# Side-chain changes in a minibinder against PhiA

The starting design is a helical minibinder of 71 residues. It rests its third and fourth helices, and the loop between them, on a surface of strands and loops of the cell wall protein PhiA from Hypocreales. All structures and effects described here are computed by structure prediction, and none has been confirmed by experiment.

Target sequence, possibly one domain of the protein: MKFSAAVSSIFLAGSAIAVPTTVQTDKPQTFDVVAVKPSSPIQDFAVGAASRGLLLDLANQNATCEGENDQATFFIEGSKLFLYSDDKPQQIFVDRSGMGQGITGYVDEGSGFPRNSELEGWAINASGDLTFAGNDFLACPGSIEGAWRIWADAGVLQPGGSQGCVSFVAHTLPNDEPVSCHYS

Starting binder sequence: NPLLDEAARTARTPAEYAAAIEIILDEAARRHAGNPEIQERLEGLRERGGRFGNRGGFLRFIRIMASILAQ

Predicted complex (target, then binder):
């Protein structure tokens, strides 16, 4: 897929009927994420991606996109989570070791992963909520531009030496008009 | 919901997104006047209306409101 090759296994060998109405068979099911924690300061905050991390309520991702985009869009393949791109999706990792404390970030395609990375365990449950290893997430305030940094659950209540962290449910919102981006 | 569907079809500029957001939030507030948890949630969305000033953000607002109005 890609720019002209997007049409993936459907490169240009298509026939006169090769423009069947459905050329989405190779496209992932993409979604955005919002935080749910009733009566909290983070209710309905959107998940964005910047500086190799995931954040709630980030004003500017500094992403390179093919259109306007103010938040991150994801897809799951197997049990692995990716940031949407029509070319080189960036993959999400988690480090739940004692030093990682649940840090969650992403790397470029073909890049290596940090030590102790876990890549599998992502799922959308029956309620439409994104989980890692069956768990919800923490958001910790006071990050980039006042955004809240997202951490996976590693049994640490205030990861990274943070204060005021809040647990939340990562509710997915299907997005069938995703914008292709490379996140900063 | 016909209000949400119409807004999603017709709003195309940041000014149109902002106008639609105000209309939708006002209507939801009226329909749920007796529900303080929903009122608190709607006020939070109103305070953050600037985050919905592009197509992706606007459609996200629409999907959030669809969830709220289904309650």
């Amino acid at each position: 897929m890609k720019f002209s090759a997007a049409v993936s296994s459907i490169f240009l060998a298509g026939s006169a009927i090769a423009v069947p109405t459905t050329v989405q068979t190779d496209k992932p099911q993409t979604f955005d994420v919002v935080a749910v924690k009733p009566s909290s300061p983070i209710q309905d905050f959107a998940v964005g991606a910047a500086s190799r991390g995931l954040l709630l309520d980030l004003a500017n991702q500094n992403a390179t996109c093919e259109g306007e985009n103010d938040q991150a869009t994801f897809f799951i393949e197997g049990s692995k989570l990716f940031l949407y791109s029509d070319d080189k999706p960036q993959q999400i990792f988690v480090d739940r070791s004692g030093m990682g404390q649940g840090i969650t970030g992403y790397v470029d395609e073909g890049s290596g992963f940090p030590r102790n990375s876990e890549l599998e365990g992502w799922a959308i449950n029956a309620s439409g909520d994104l989980t890692f290893a069956g768990n919800d997430f923490l958001a910790c305030p006071g990050s980039i531009e006042g955004a809240w940094r997202i951490w996976a659950d590693a049994g640490v209540l205030q990861p990274g030496g943070s204060q005021g962290c809040v647990s939340f449910v990562a509710h997915t919102l299907p997005n069938d008009e995703p914008v292709s981006c490379h996140y900063s | 919901n016909p209000l949400l569907d119409e807004a999603a079809r017709t709003a195309r500029t940041p000014a149109e997104y902002a106008a639609a957001i105000e209309i939708i939030l006002d209507e939801a507030a009226r329909r749920h006047a007796g529900n303080p948890e929903i009122q608190e949630r709607l006020e939070g969305l109103r305070e953050r209306g600037g985050r919905f000033g592009n197509r992706g953000g606007f459609l996200r607002f629409i999907r959030i409101m669809a969830s709220i109005l289904a309650q």

On binder helix 3, Glu40 hydrogen-bonds to target Ser39, while Arg41 lies against target Gln43 and forms a salt bridge with Asp44, which binder Leu45 also touches. Binder Arg48 rests on target Phe45 and, like Arg51, pairs with target Asp57. In the binder's loop, Asn54 meets target Glu68. On helix 4, Arg60 contacts target Ala46, Asp70 and Gln71, Arg63 reaches target Asp32, Leu173 and Pro174, and Ile64 sits against target Val34 and Asp44.

## Helices 3 and 4 against the target

Round 1 introduces G56Q in helix 4, which is expected to enhance affinity over the starting design. The glycine has no stable target contact. Glutamine hydrogen-bonds to target Asn175 and the backbone of Glu177, and lies against Val179, so its amide appears well suited to this polar loop. Elsewhere, binder Arg60 gains a salt bridge with target Asp32, and binder Glu40 loses its packing against target Ser39. This variant becomes the running best.

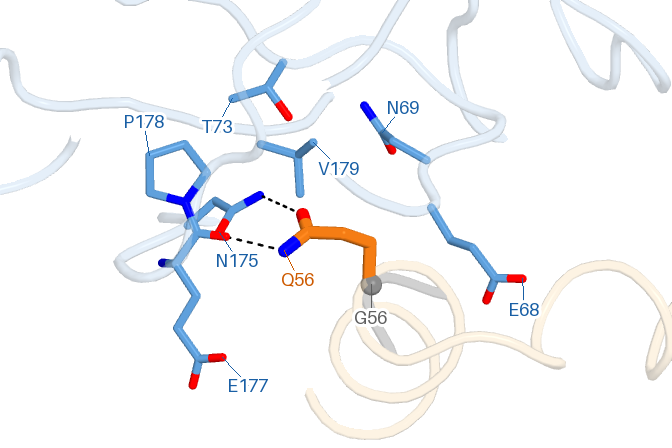
G56Q near target Asn175, Glu177 and Val179, with the old side chain in gray, the new one in orange and target residues in blue. Only one of the repeated predictions is pictured each time, with dashes for its possible hydrogen bonds; the description keeps to bonds found in a majority of the models.

Round 2 tests I64R in helix 4, and affinity is expected to fall sharply. In the running best, Ile64 sits against target Asp44, whereas with arginine the binder cannot be placed reliably. Although a nearby aspartate might seem to invite a positive charge, the site probably needs a compact nonpolar side chain.

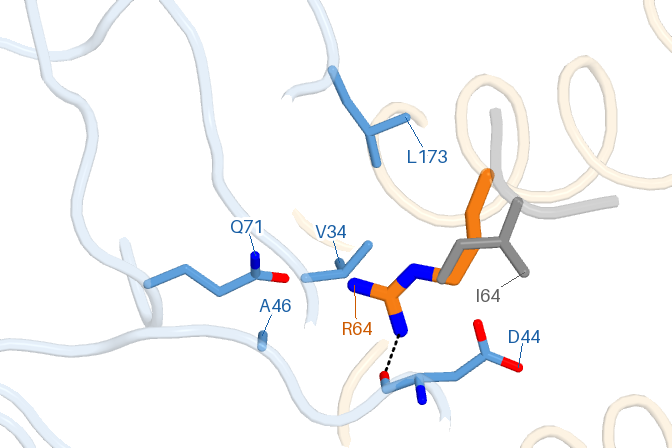
I64R among target Val34, Asp44, Ala46, Gln71 and Leu173.

In round 3, R48H in helix 3 is expected to reduce affinity. Both side chains rest on target Phe45, so no lost contact explains the result. Histidine is shorter and mostly neutral, and may be a poorer match for the neighboring negative charge of target Asp57.

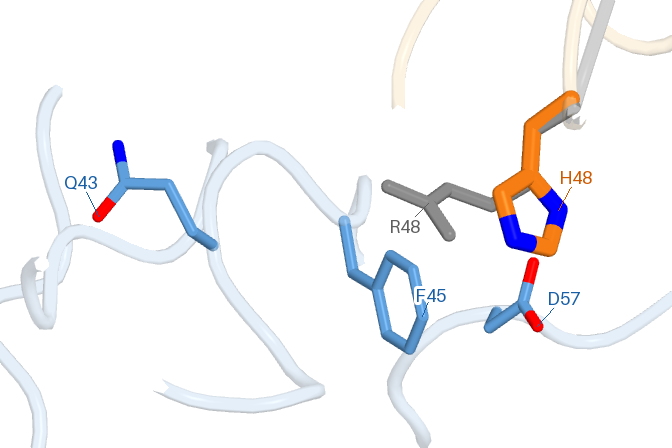
R48H beside target Gln43, Phe45 and Asp57.

Round 4 combines E37Y in helix 3 with I64N in helix 4, a pair expected to reduce affinity greatly. Beforehand, binder Glu37 only grazes target Pro38 and Ser39, and binder Ile64 contacts target Asp44. Afterward, no dependable binding arrangement emerges. Lost nonpolar packing at position 64 is a plausible cause, but neither change is tested alone.

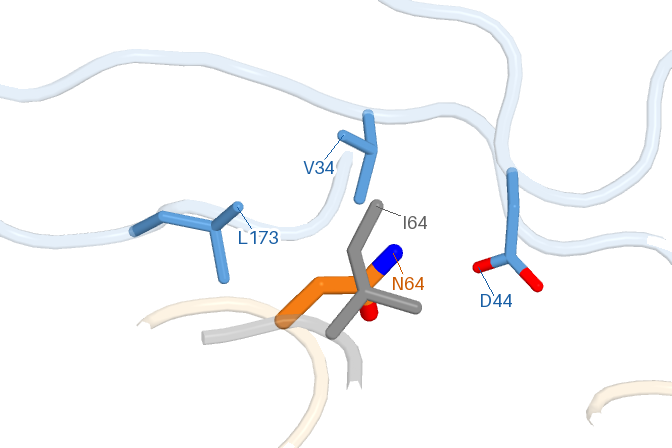
I64N with target Val34, Asp44 and Leu173.

## Helix 2 and the contacts at target Asp44 and Glu177

Round 5 places I21R and I23R in helix 2, and together they are expected to enhance affinity. Neither position holds a steady target contact before or after, so direct contacts offer no explanation. Added positive charge may complement the acidic target surface from a distance, or the changes may adjust the binder's own packing. Their separate contributions are unknown, and both join G56Q in the running best.

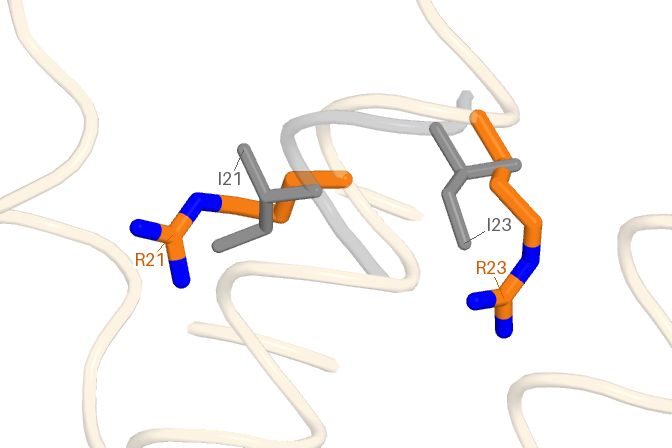
I21R and I23R on the binder, with no target residue near enough to be drawn.

A large reduction in affinity is expected from round 6, which pairs R41E with L45Y in helix 3. Both original residues touch target Asp44, and binder Arg41 also bridges to its charge and lies along target Gln43. The variant has no reliable position on the target. Glutamate could repel the aspartate and tyrosine could crowd it, but the two effects cannot be separated.

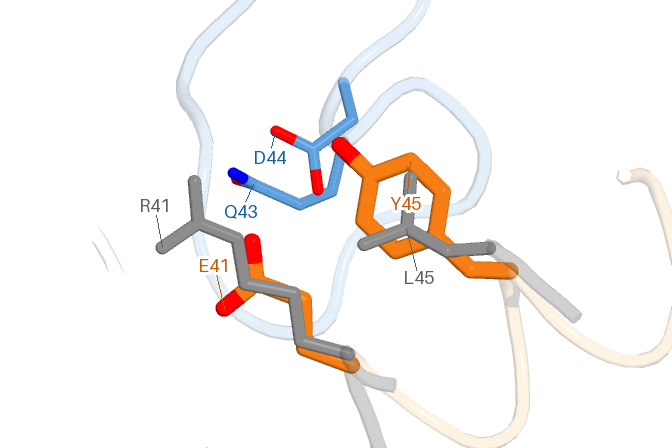
R41E and L45Y near target Gln43 and Asp44, with the variant laid onto the earlier design's pose.

Round 7 makes the change R55M at the start of helix 4 and is expected to reduce affinity. In the running best, Arg55 forms a salt bridge with target Glu177. Methionine gives this up and merely brushes target Glu68, which suggests that the carboxylate of Glu177 benefits from a polar partner.

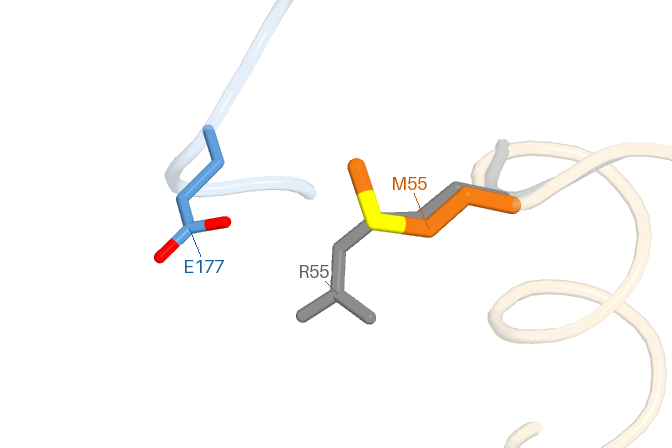
R55M and target Glu177.

With R55H in round 8, affinity is expected to stay about the same. Histidine replaces the salt bridge to target Glu177 with a hydrogen bond. Binder Arg51 gains contact with target Ala59, while binder Arg60 loses target Asp32 and Leu173. Set beside the methionine result, this suggests that a hydrogen bond can serve here in place of a full charge. The running best keeps Arg55.

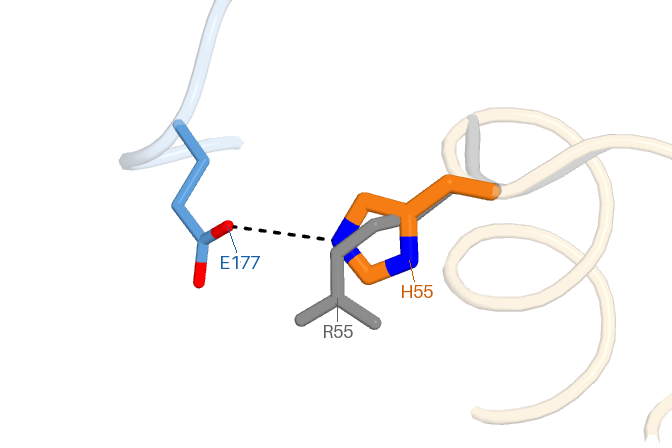
R55H opposite target Glu177.

## Around target Asp57 and Asp70

Round 9 brings R48Y in helix 3 and R60Y in helix 4, which are expected to reduce affinity substantially. Binder Arg48 ordinarily engages target Phe45 and Asp57. Binder Arg60 bridges to target Asp32 and Asp70 while lying against Val34, Ala46, Gln71 and Leu173. With two tyrosines, the prediction settles on no trustworthy complex. The rings probably cannot reproduce arginine's mix of flexible packing and charge, though each change's share is unresolved.

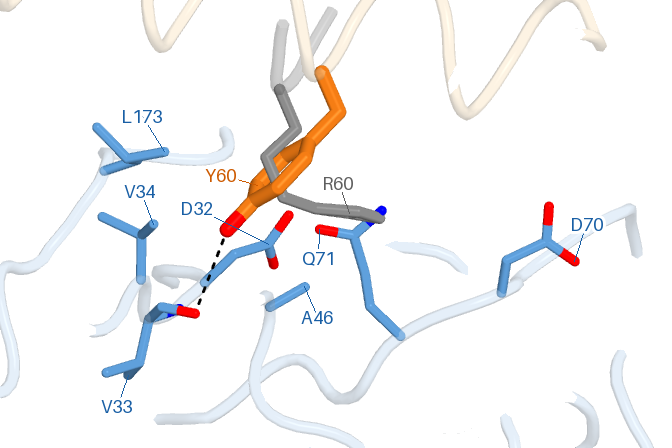
R60Y amid target Asp32, Val34, Ala46, Asp70, Gln71 and Leu173.

In round 10, the helix 3 changes R48E and R51K are expected to reduce affinity sharply. Binder Lys51 preserves the salt bridge to target Asp57, but Glu48 loses both that residue and target Phe45. Binder Arg60 and Arg63 also shed contacts, while binder Glu37 and Ser67 pick up target Pro38 and His171, respectively. Charge reversal at position 48 seems the likelier cause, although it is not isolated.

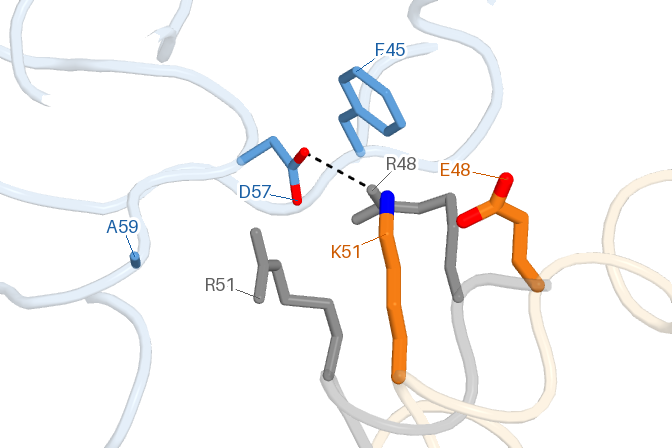
R48E and R51K with target Phe45, Asp57 and Ala59.

Round 11 tries N54T in the binder's loop, with little change in expected affinity. Like asparagine, threonine lies against target Glu68 and hydrogen-bonds to Asp70, so one small polar residue appears to stand in for the other. Asn54 stays in the running best.

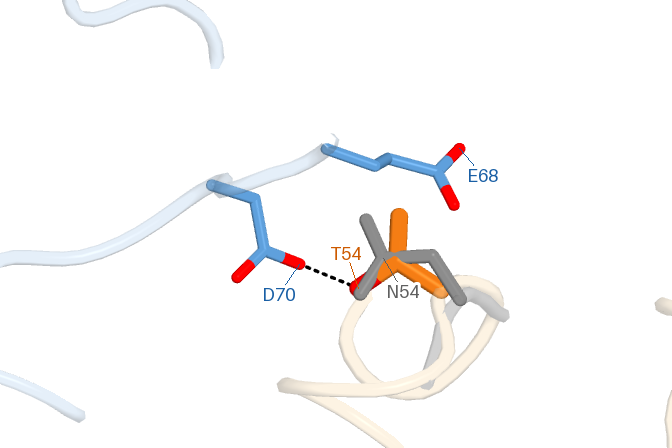
N54T beside target Glu68 and Asp70.

Round 12 couples R51G in helix 3 with N54L in the loop, and a steep reduction in affinity is expected. Glycine forfeits the salt bridge to target Asp57 and only skims Asp70. Leucine still meets target Glu68 but lacks the hydrogen bond to Asp70. The bridges from binder Arg48 to target Asp57 and from binder Arg60 to target Asp32 also disappear, although Arg60 gains a hydrogen bond to target Gln71. Leaving Asp57 without either partner, perhaps with a helix loosened by glycine, could explain the result, but leucine may contribute.

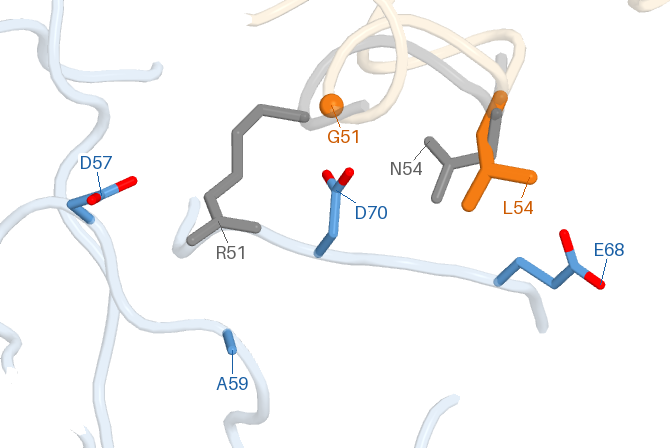
R51G and N54L near target Asp57, Ala59, Glu68 and Asp70.

N54K, in round 13, is expected to leave affinity essentially unchanged. Lysine keeps the contact with target Glu68 and drops the hydrogen bond to Asp70, implying that this bond is dispensable. Other contacts shift both ways: binder Glu37 gains target Pro38, for example, and binder Arg60 trades its bridge to target Asp32 for a hydrogen bond to Gln71. The change is not carried forward.

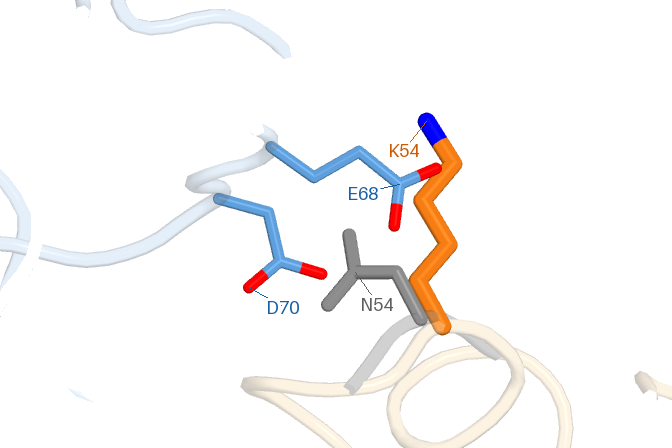
N54K with target Glu68 and Asp70.

## Along the contact helices and their connecting loop

Round 14 introduces R41N in helix 3, which is expected to reduce affinity greatly. Arginine spans target Gln43 and Asp44 and pairs with the latter's charge, while the asparagine variant cannot be positioned with any certainty. This single change shows that Arg41 matters in its own right to the predicted complex, probably through both reach and positive charge.

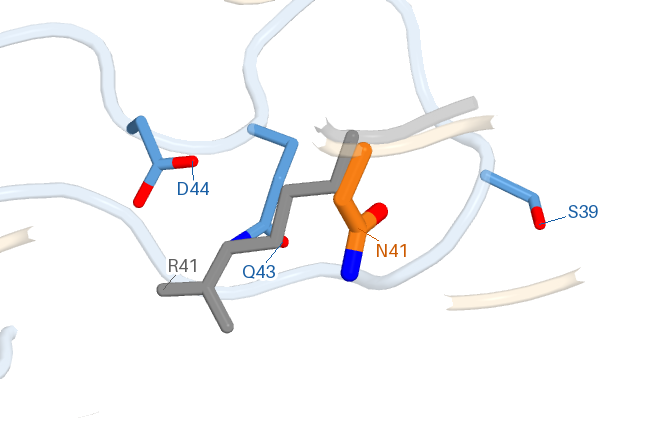
R41N near target Ser39, Gln43 and Asp44, with the variant superimposed on the earlier design's pose.

In round 15, S67I in helix 4 is expected to enhance affinity. Serine has no persistent target contact, and isoleucine lightly touches target His171 and Leu173 on a strand. It may extend the nonpolar face of the helix or favor the helical shape, since such faint contacts explain little by themselves. S67I enters the running best.

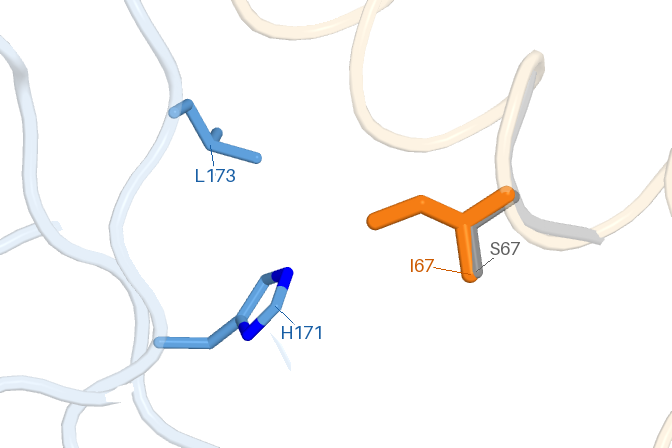
S67I next to target His171 and Leu173.

Round 16 tests I64F, one turn earlier in that helix, and expected affinity drops steeply. Isoleucine rests against target Asp44, but phenylalanine yields no credible placement of the binder. Nonpolar character alone therefore seems insufficient. Together with the arginine result, this points to a space that accepts little extra bulk.

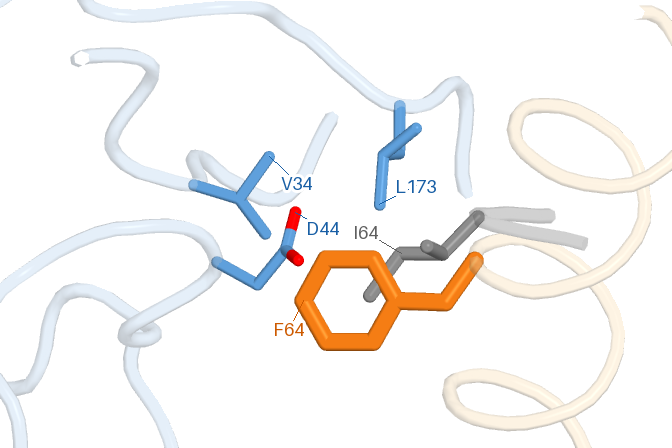
I64F among target Val34, Asp44 and Leu173.

Round 17 puts R48P into helix 3, a change expected to reduce affinity severely. Proline holds no steady target contact, giving up arginine's interactions with target Phe45 and Asp57. Binder Gln56 also loses its hydrogen bond to target Asn175, while binder Arg60 gains a bridge to target Asp70. Lacking a backbone amide hydrogen, proline may additionally distort the helix.

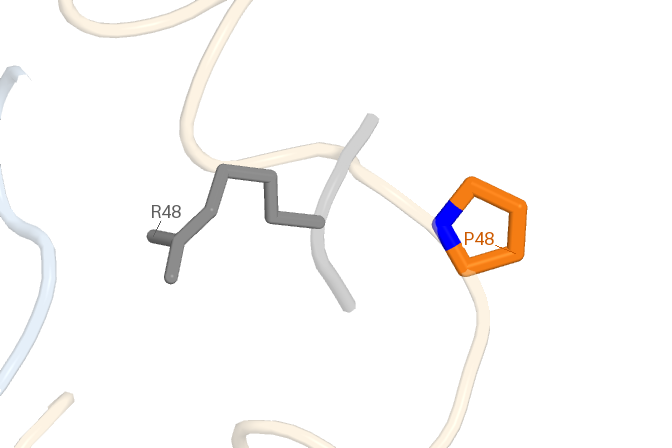
R48P with the old binder laid onto the new pose and no target residue near enough to be drawn.

For the loop change N54V in round 18, no appreciable shift in affinity is expected. Valine lies against target Glu68 and Asp70 without asparagine's hydrogen bond. Target Asp70 instead gains a hydrogen bond from the backbone of binder Gly57 and a salt bridge from Arg60, which may compensate. Target Leu173 loses contact with binder Arg60 but gains a backbone hydrogen bond from binder Arg63. The running best retains Asn54.

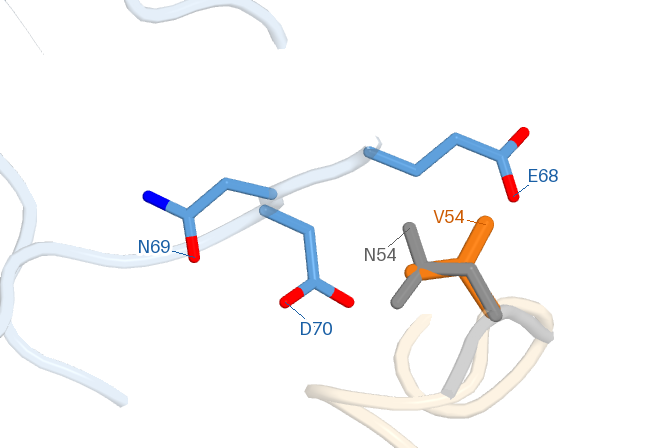
N54V beside target Glu68, Asn69 and Asp70.

## The interface as a whole

The best design overall is that of round 15, carrying I21R, I23R, G56Q and S67I. Its interface is predicted with confidence, and its affinity is expected to be much higher than that of the starting design.

Final binder sequence: NPLLDEAARTARTPAEYAAARERILDEAARRHAGNPEIQERLEGLRERGGRFGNRQGFLRFIRIMAIILAQ

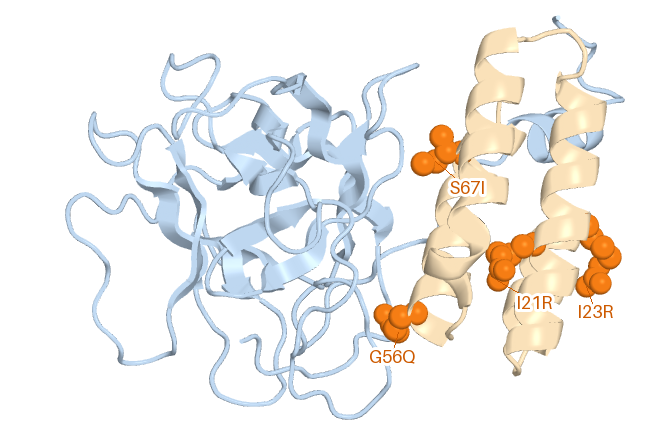
The final complex, with the target in pale blue, the binder in pale orange and side chains that differ from the start as orange spheres.

The predictions favor a binder that meets this acidic surface with long, positively charged side chains that also pack against it. On helix 3, these are Arg41 at target Gln43 and Asp44, Arg48 at target Phe45 and Asp57, and probably a basic residue at position 51. On helix 4, Arg60 and Arg63 cover the area around target Leu173, although neither is changed alone.

Beside these, the predictions favor compact, nonpolar isoleucine at binder positions 64 and 67, glutamine at 56 to bond with the target loop around Asn175, and a hydrogen-bond donor at 55 for target Glu177. Binder position 54 accepts asparagine, threonine, lysine or valine. The arginine pair in helix 2 is favored without steadily touching the target.

The changes to avoid, on these predictions, are shorter or uncharged replacements for binder Arg41 and Arg48, bulky residues at 64, and loss of the polar group at 55. Acidic residues facing target Asp44 or Asp57, asparagine at binder position 64 and glycine at 51 also look unfavorable, though that evidence comes only from paired changes.